Student: A histidine on a target helix meets both CDR1 and CDR2 of this nanobody. The target is a DUF6894 family protein from Pararhizobium haloflavum: MPIYYFDTIEDTELFPDDEGVELQHADEAEAMARHALADLIRERLLDNHLGSLVIEIRDEQDEPLARFVLTSARVGFNRT

The starting nanobody, numbered sequentially along its chain, is: EVQLVESGGGLVQPGGSLRLSCAASGSISRIIYMAWYRQAPGKGRELVAGISSSGETFYADSVKGRFTISRDNAKNTLYLQMNSLRPEDTAVYYCAFLGFKGSGLTFSLYWGQGTLVTVSS

This is the structural model for those sequences.
């Protein structure tokens, strides 16, 4: 069964995955990445932390398969 | 630390049903995904079913329509209802929880010890 690796980047900090996760298909790996990002962005927004969240999926040959990017920002509109 | 304990395995006749449970103990936070895997004798471990923190479910094609994964967030417990069991479902079933390790954002997969399911006449 294929192994997939999930590297997380928050702003400029890398959290590499050295363990991997055995999954049947790449579709499951991509679903896991989306779910992880959804949970993280919810937590970060509730804590007033805006920035960049990235999860990159690699296979057993260390080849990137997919990259999911989320960015959040507050845009204020001042009126005089 | 996280400890996962499976239960509910056993011997059942073809066409029968079993309900597996996986109880988590220890400090579990930021759980992203929970799943059941199985390993038949002489084969690799394979994904059976998974459920996300938001309740989205995934099933291997071989069990779709026969197995139902569910969770009880209040009890940190994962379930697998197995119906219409077949001899090829015979395996050791493992639960697995995916979360972030420590205080960082490093993925980590936690495994249970396994519970044996035997489907035989």
């Amino acid at each position: 069964m294929p192994i997939y690796y999930f590297d997380t980047i928050e702003d400029t900090e890398l959290f590499p995955d050295d363990e991997g996760v055995e999954l049947q298909h790449a579709d499951e790996a991509e679903a896991m990445a989306r779910h992880a990002l959804a949970d993280l962005i919810r937590e970060r927004l509730l804590d007033n932390h805006l920035g960049s969240l990235v999860i990159e999926i690699r296979d057993e040959q260390d080849e990137p398969l997919a990259r999911f990017v989320l960015t959040s920002a507050r845009v204020g509109f001042n009126r005089t | 630390e996280v400890q996962l304990v499976e239960s509910g395995g056993g011997l059942v006749q073809p066409g029968g049903s079993l309900r597996l449970s996986c109880a988590a103990s220890g400090s579990i936070s930021r759980i992203i995904y929970m799943a059941w895997y199985r390993q038949a004798p002489g084969k690799g471990r394979e994904l059976v079913a998974g459920i996300s923190s938001s309740g989205e479910t995934f099933y291997a094609d071989s069990v779709k329509g026969r197995f139902t994964i569910s969770r009880d967030n209040a009890k940190n417990t994962l379930y697998l209802q197995m119906n219409s069991l077949r001899p090829e479902d015979t395996a050791v079933y493992y639960c697995a929880f995916l979360g972030f390790k420590g205080s960082g954002l490093t993925f980590s997969l936690y495994w249970g010890q396994g519970t044996l399911v035997t489907v035989s006449s």

Tutor: That histidine is H35. The binder's CDR3 reaches the same helix and the strands and loop nearby. All the structures are modeled, so every effect on binding is a prediction rather than a measurement.

Student: What does T106F do in the binder's CDR3?

Tutor: Predicted binding is unchanged, so the start remains the baseline, our best design so far. Threonine only grazes target F15 and P16, while phenylalanine rests against both, but CDR2 loses contacts with target H35.

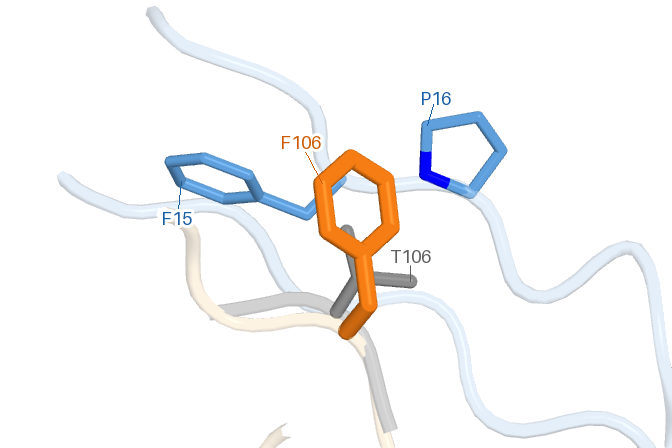
T106F is shown with target F15 and P16, the old side chain gray, the new one orange and target residues blue. The close-ups each come from a single predicted structure, whose polar contacts are dashed; some don't hold up in repeat predictions, and the text doesn't count them.

Student: And F107I, next door?

Tutor: Predicted affinity rises, and this mutant becomes the baseline. Isoleucine keeps target F6 and A36 but gives up I55. Binder T106 gains a hydrogen bond to the target's P16 backbone and L109 reaches target M32, though other contacts lapse. The smaller side chain may let CDR3 settle better.

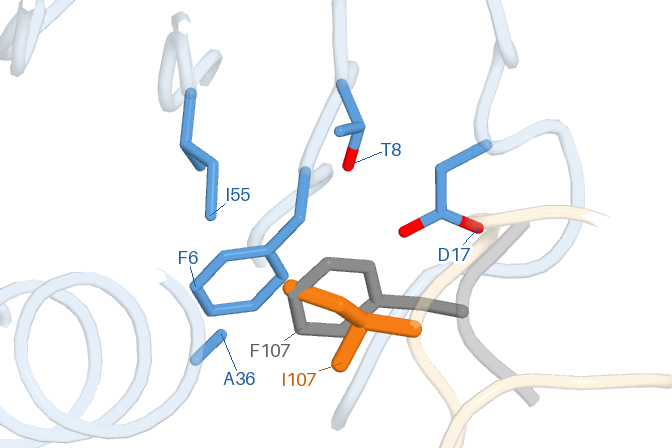
F107I appears with target F6, A36 and I55.

Student: What about F100W with G102D, both in CDR3?

Tutor: The pair is computed to be favorable and is carried forward. Tryptophan retains phenylalanine's contacts with target A36 and L40, and its ring NH adds a hydrogen bond to D39. Position 102 has no lasting contact either way. The new bond is a plausible cause, but neither substitution is tested alone.

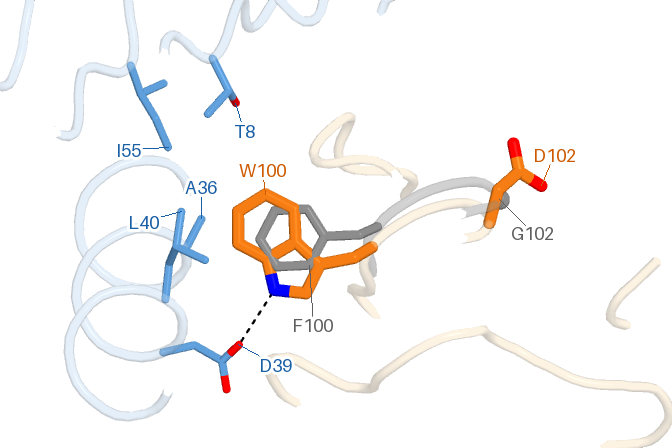
F100W and G102D are shown with target A36, D39 and L40.

Student: How does K101R fare, between those two?

Tutor: Predicted affinity holds level, so lysine stays. Both residues form a salt bridge with target E19, and arginine's extra contact there brings no evident benefit.

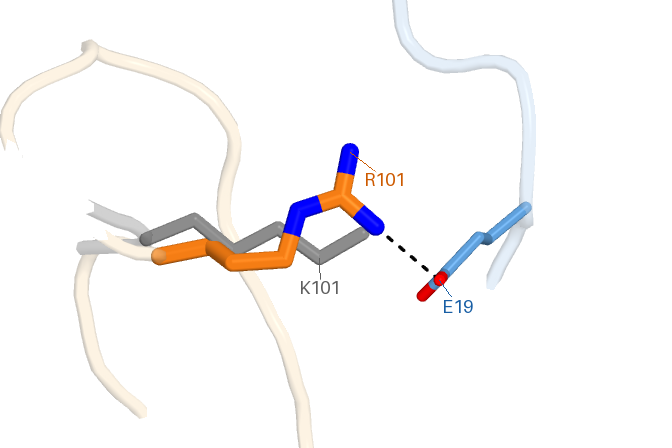
K101R is drawn with target E19.

Student: And S54F in CDR2?

Tutor: The calculation has no preference, and serine is kept. Phenylalanine turns a glancing contact with target R42 into fuller contact with D39 and R42, but these charged residues may offer a nonpolar ring little reward.

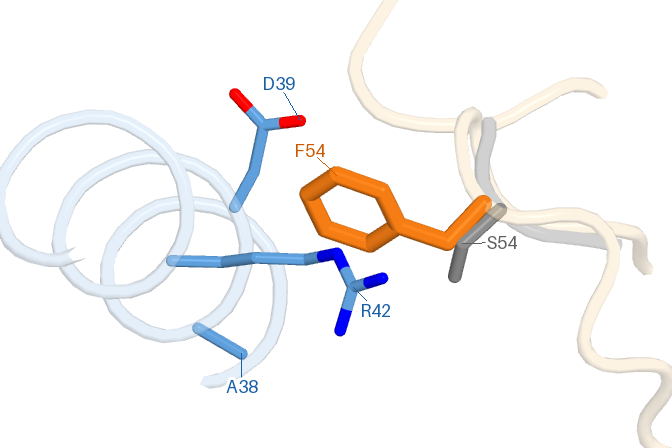
S54F appears beside target A38, D39 and R42.

Student: What happens with T106H?

Tutor: It is computed to be neutral and is not adopted. Histidine preserves the hydrogen bond to the target's P16 backbone, trading contact with D17 for F15 and P16.

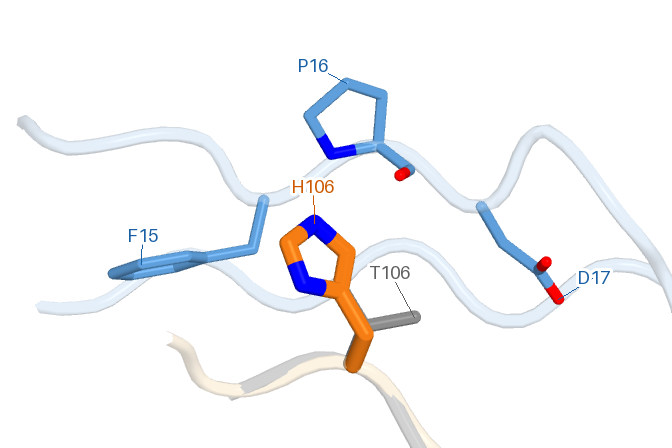
T106H is shown with target F15, P16 and D17.

Student: What about Y33S in CDR1?

Tutor: Predicted binding is unchanged, as is the baseline. Serine loses tyrosine's contact with target H35, while binder framework R45 gains contact with target Q24 and a salt bridge to E28, which may compensate.

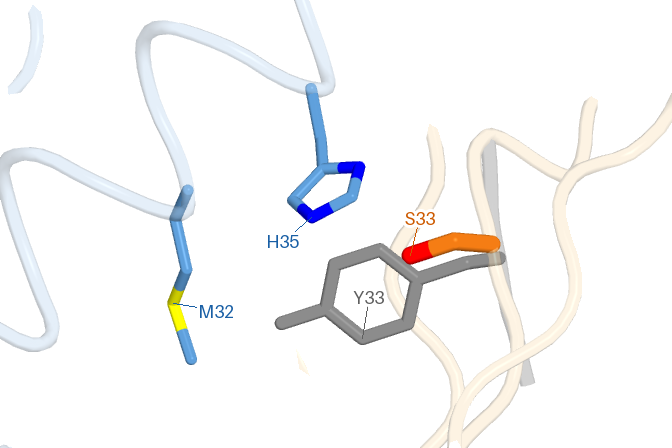
Y33S is drawn with target M32 and H35.

Student: And L105K in CDR3?

Tutor: Predicted affinity falls, so leucine stays. It nestles among target T8, E10, F15 and L40. Lysine keeps F15 and the backbone hydrogen bond to T8, and forms a salt bridge with E10. However, it loses packing against T8 and L40 and brings positive charge near target R44, which probably outweighs the bridge.

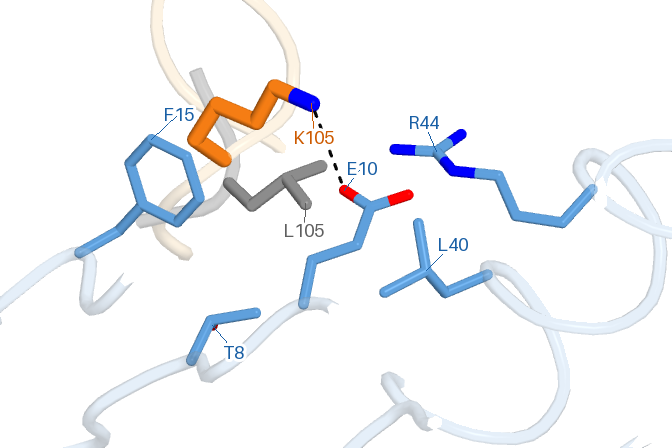
L105K appears among target T8, E10, F15, L40 and R44.

Student: How about Y33F with T106S?

Tutor: This mutant is disfavored by the calculation and dropped. Phenylalanine still touches target H35, and serine still bonds to the P16 backbone but loses D17. These small contact changes do not show which substitution is responsible.

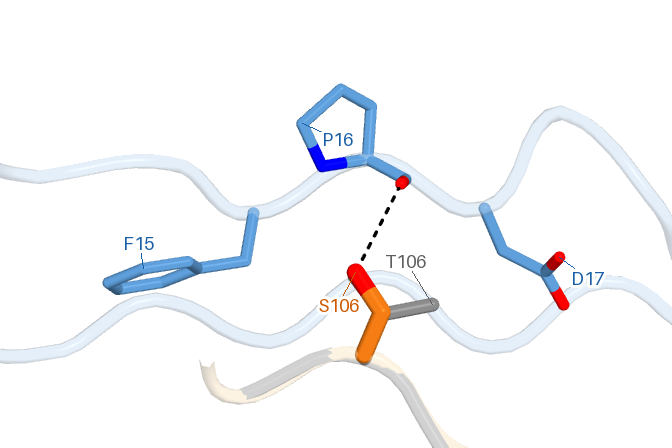
T106S is shown with target F15, P16 and D17.

Student: What does S53V in CDR2 do alongside I107L?

Tutor: Predicted binding is greatly reduced, so neither is kept. Valine lacks the hydroxyl that bonds serine to target D39. Leucine keeps target F6 and adds A36, while binder T106 loses target D17. The missing hydrogen bond is a reasonable suspect, though leucine's different branching could also matter.

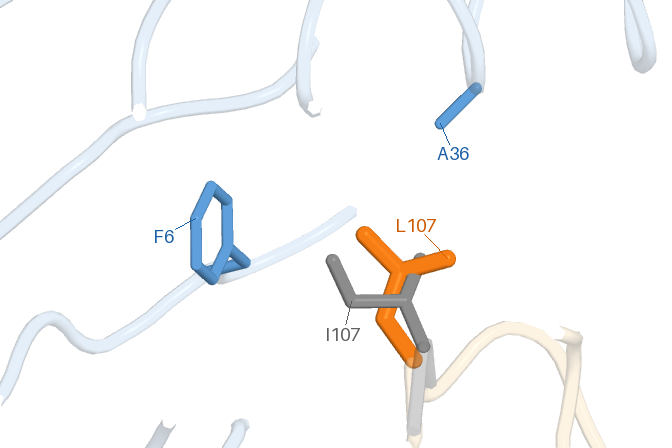
I107L is drawn with target F6 and A36.

Student: And K101T?

Tutor: Predicted affinity is about the same, and the baseline stands. Threonine gives up the salt bridge to target E19, suggesting that this charge pair contributes little overall.

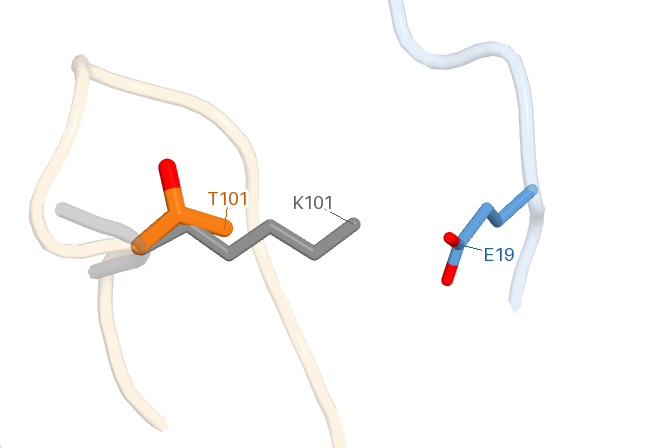
K101T appears with target E19.

Student: What about G99K in CDR3?

Tutor: Predicted binding is improved, making this the baseline. Neither glycine nor lysine touches the target consistently, so the contacts do not explain the gain.

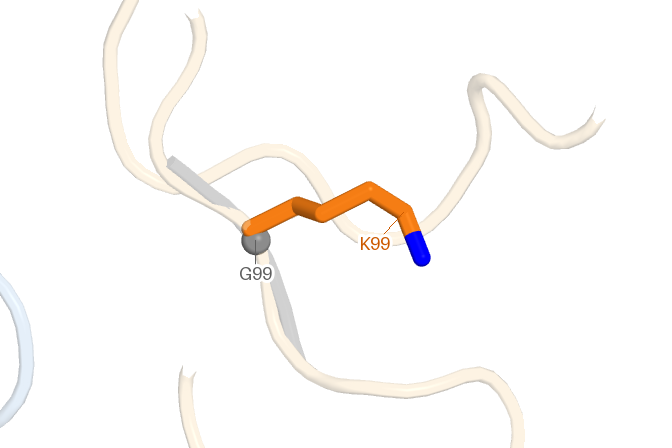
G99K is shown with no target residue near enough to draw.

Student: How does Y33Q fare with L105P?

Tutor: The pair is expected to reduce affinity and is set aside. Glutamine still meets target H35. Proline keeps target T8, F15 and L40 but loses E10. It might also constrain the loop, but the two substitutions cannot be separated.

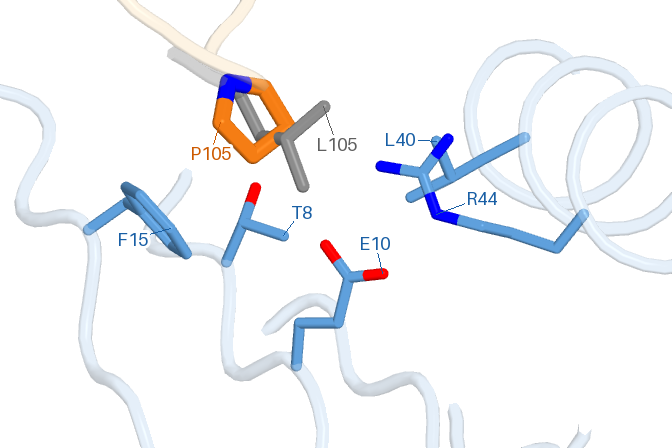
L105P is drawn with target T8, E10, F15 and L40.

Student: And F58E in CDR2?

Tutor: Computed binding is unchanged, so phenylalanine remains. Its ring contact with target H35 gives way to a hydrogen bond. Histidine is both aromatic and polar, which may let it accept either partner.

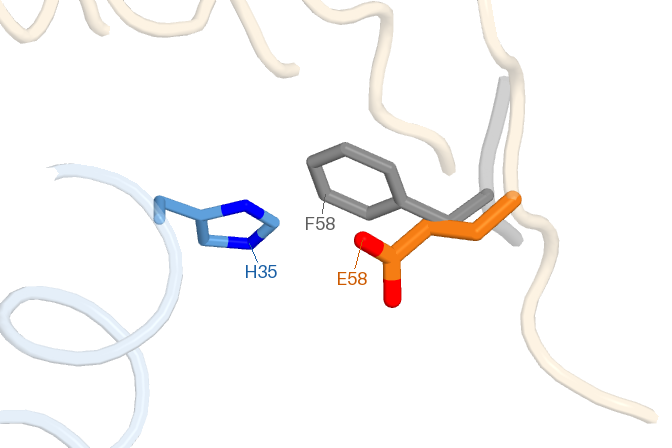
F58E appears beside target H35.

Student: What about I32K in CDR1 with L109I in CDR3?

Tutor: They are computed to be strongly unfavorable and are discarded. In the baseline, I32 lies against target H35, A36 and D39, and L109 against V21 and M32. The mutant cannot be placed reliably on the target, so its contacts are unknown. Either substitution could disturb a hydrophobic anchor.

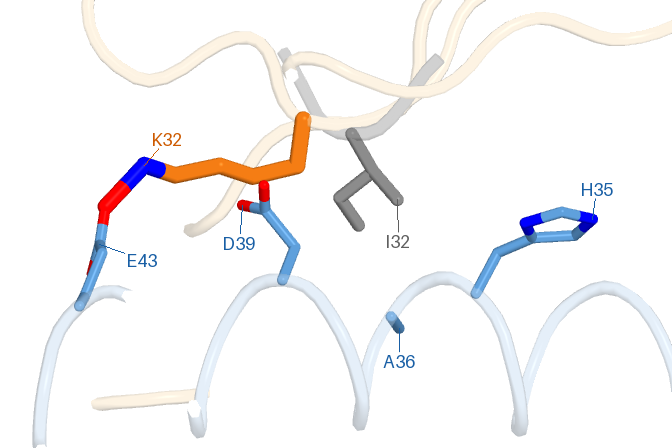
I32K is shown with target H35, A36, D39 and E43.

Student: What does T106R do?

Tutor: Predicted affinity barely moves, and threonine stays. Arginine exchanges contact with target D17 for F15 and P16, bonding to the latter's backbone. As with phenylalanine and histidine, covering that patch seems to add little.

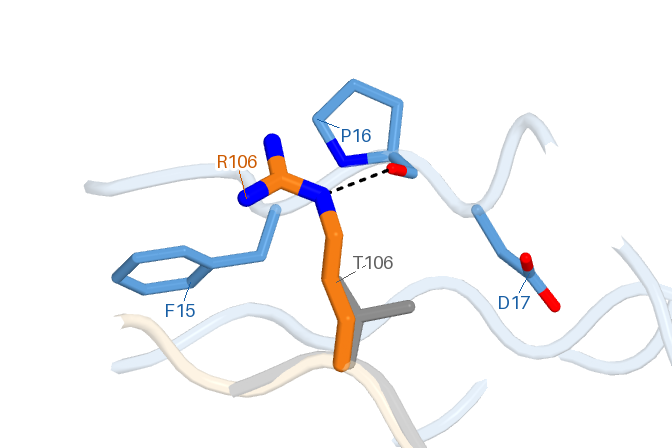
T106R is drawn with target F15, P16 and D17.

Student: And L109T?

Tutor: Predicted affinity falls sharply, so leucine is retained. Threonine makes a backbone hydrogen bond to target E19 but loses V21 and M32. The whole binder shifts, gaining some contacts and losing others, including that of I32 with target D39. This suggests that leucine's nonpolar bulk holds the binder in position.

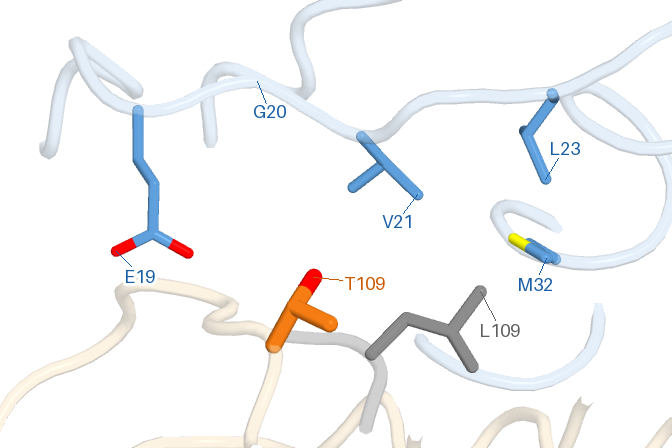
L109T appears with target E19, V21 and M32.

Student: How about I31V in CDR1?

Tutor: It is neutral in the calculation and is not adopted. Both side chains only brush target D39, so trimming a carbon probably costs little.

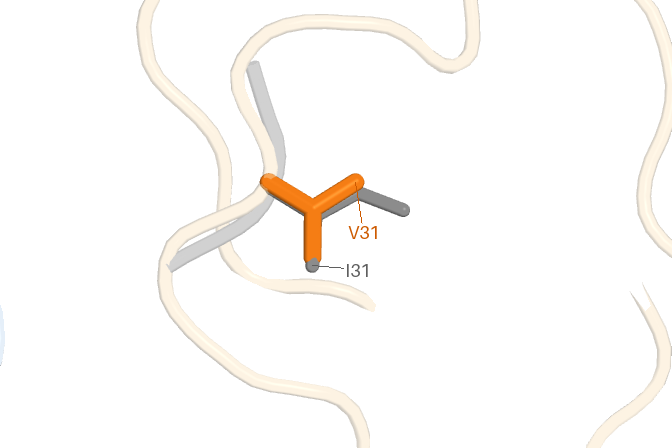
I31V is shown with no target residue near enough to draw.

Student: Which design comes out best overall?

Tutor: The one carrying G99K, F100W, G102D and F107I. Its predicted binding is greatly improved over the start, and its interface is modeled with confidence: EVQLVESGGGLVQPGGSLRLSCAASGSISRIIYMAWYRQAPGKGRELVAGISSSGETFYADSVKGRFTISRDNAKNTLYLQMNSLRPEDTAVYYCAFLKWKDSGLTISLYWGQGTLVTVSS

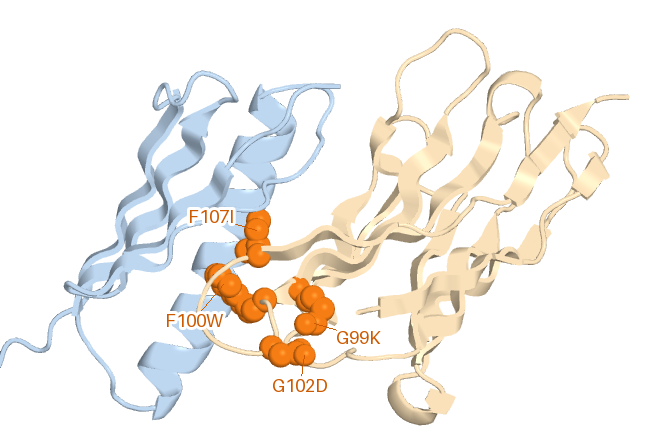
The whole final complex shows the target in pale blue, the binder in pale orange and side chains that differ from the start as orange spheres.

Student: So what does this target want from a binder?

Tutor: The predictions favor well-fitted hydrophobic side chains in CDR3: L109 against target V21 and M32, L105 against F15 and L40 with its backbone bonded to T8, and isoleucine rather than phenylalanine at 107 against F6. Binder L98 also covers target M32.

Along the helix, the favored design has nonpolar I32 against target H35 and A36, with S53 and W100 donating hydrogen bonds to target D39, though the evidence for these three comes from paired substitutions. Lysine is favored at 99 without a clear partner.

Binder positions 31, 33, 54, 58, 101 and 106 tolerate the single substitutions tried, with no predicted gain. The calculations argue against a small polar residue at 109, positive charge at 105 near target R44 and, less certainly, charge at 32 or loss of the hydroxyl at 53.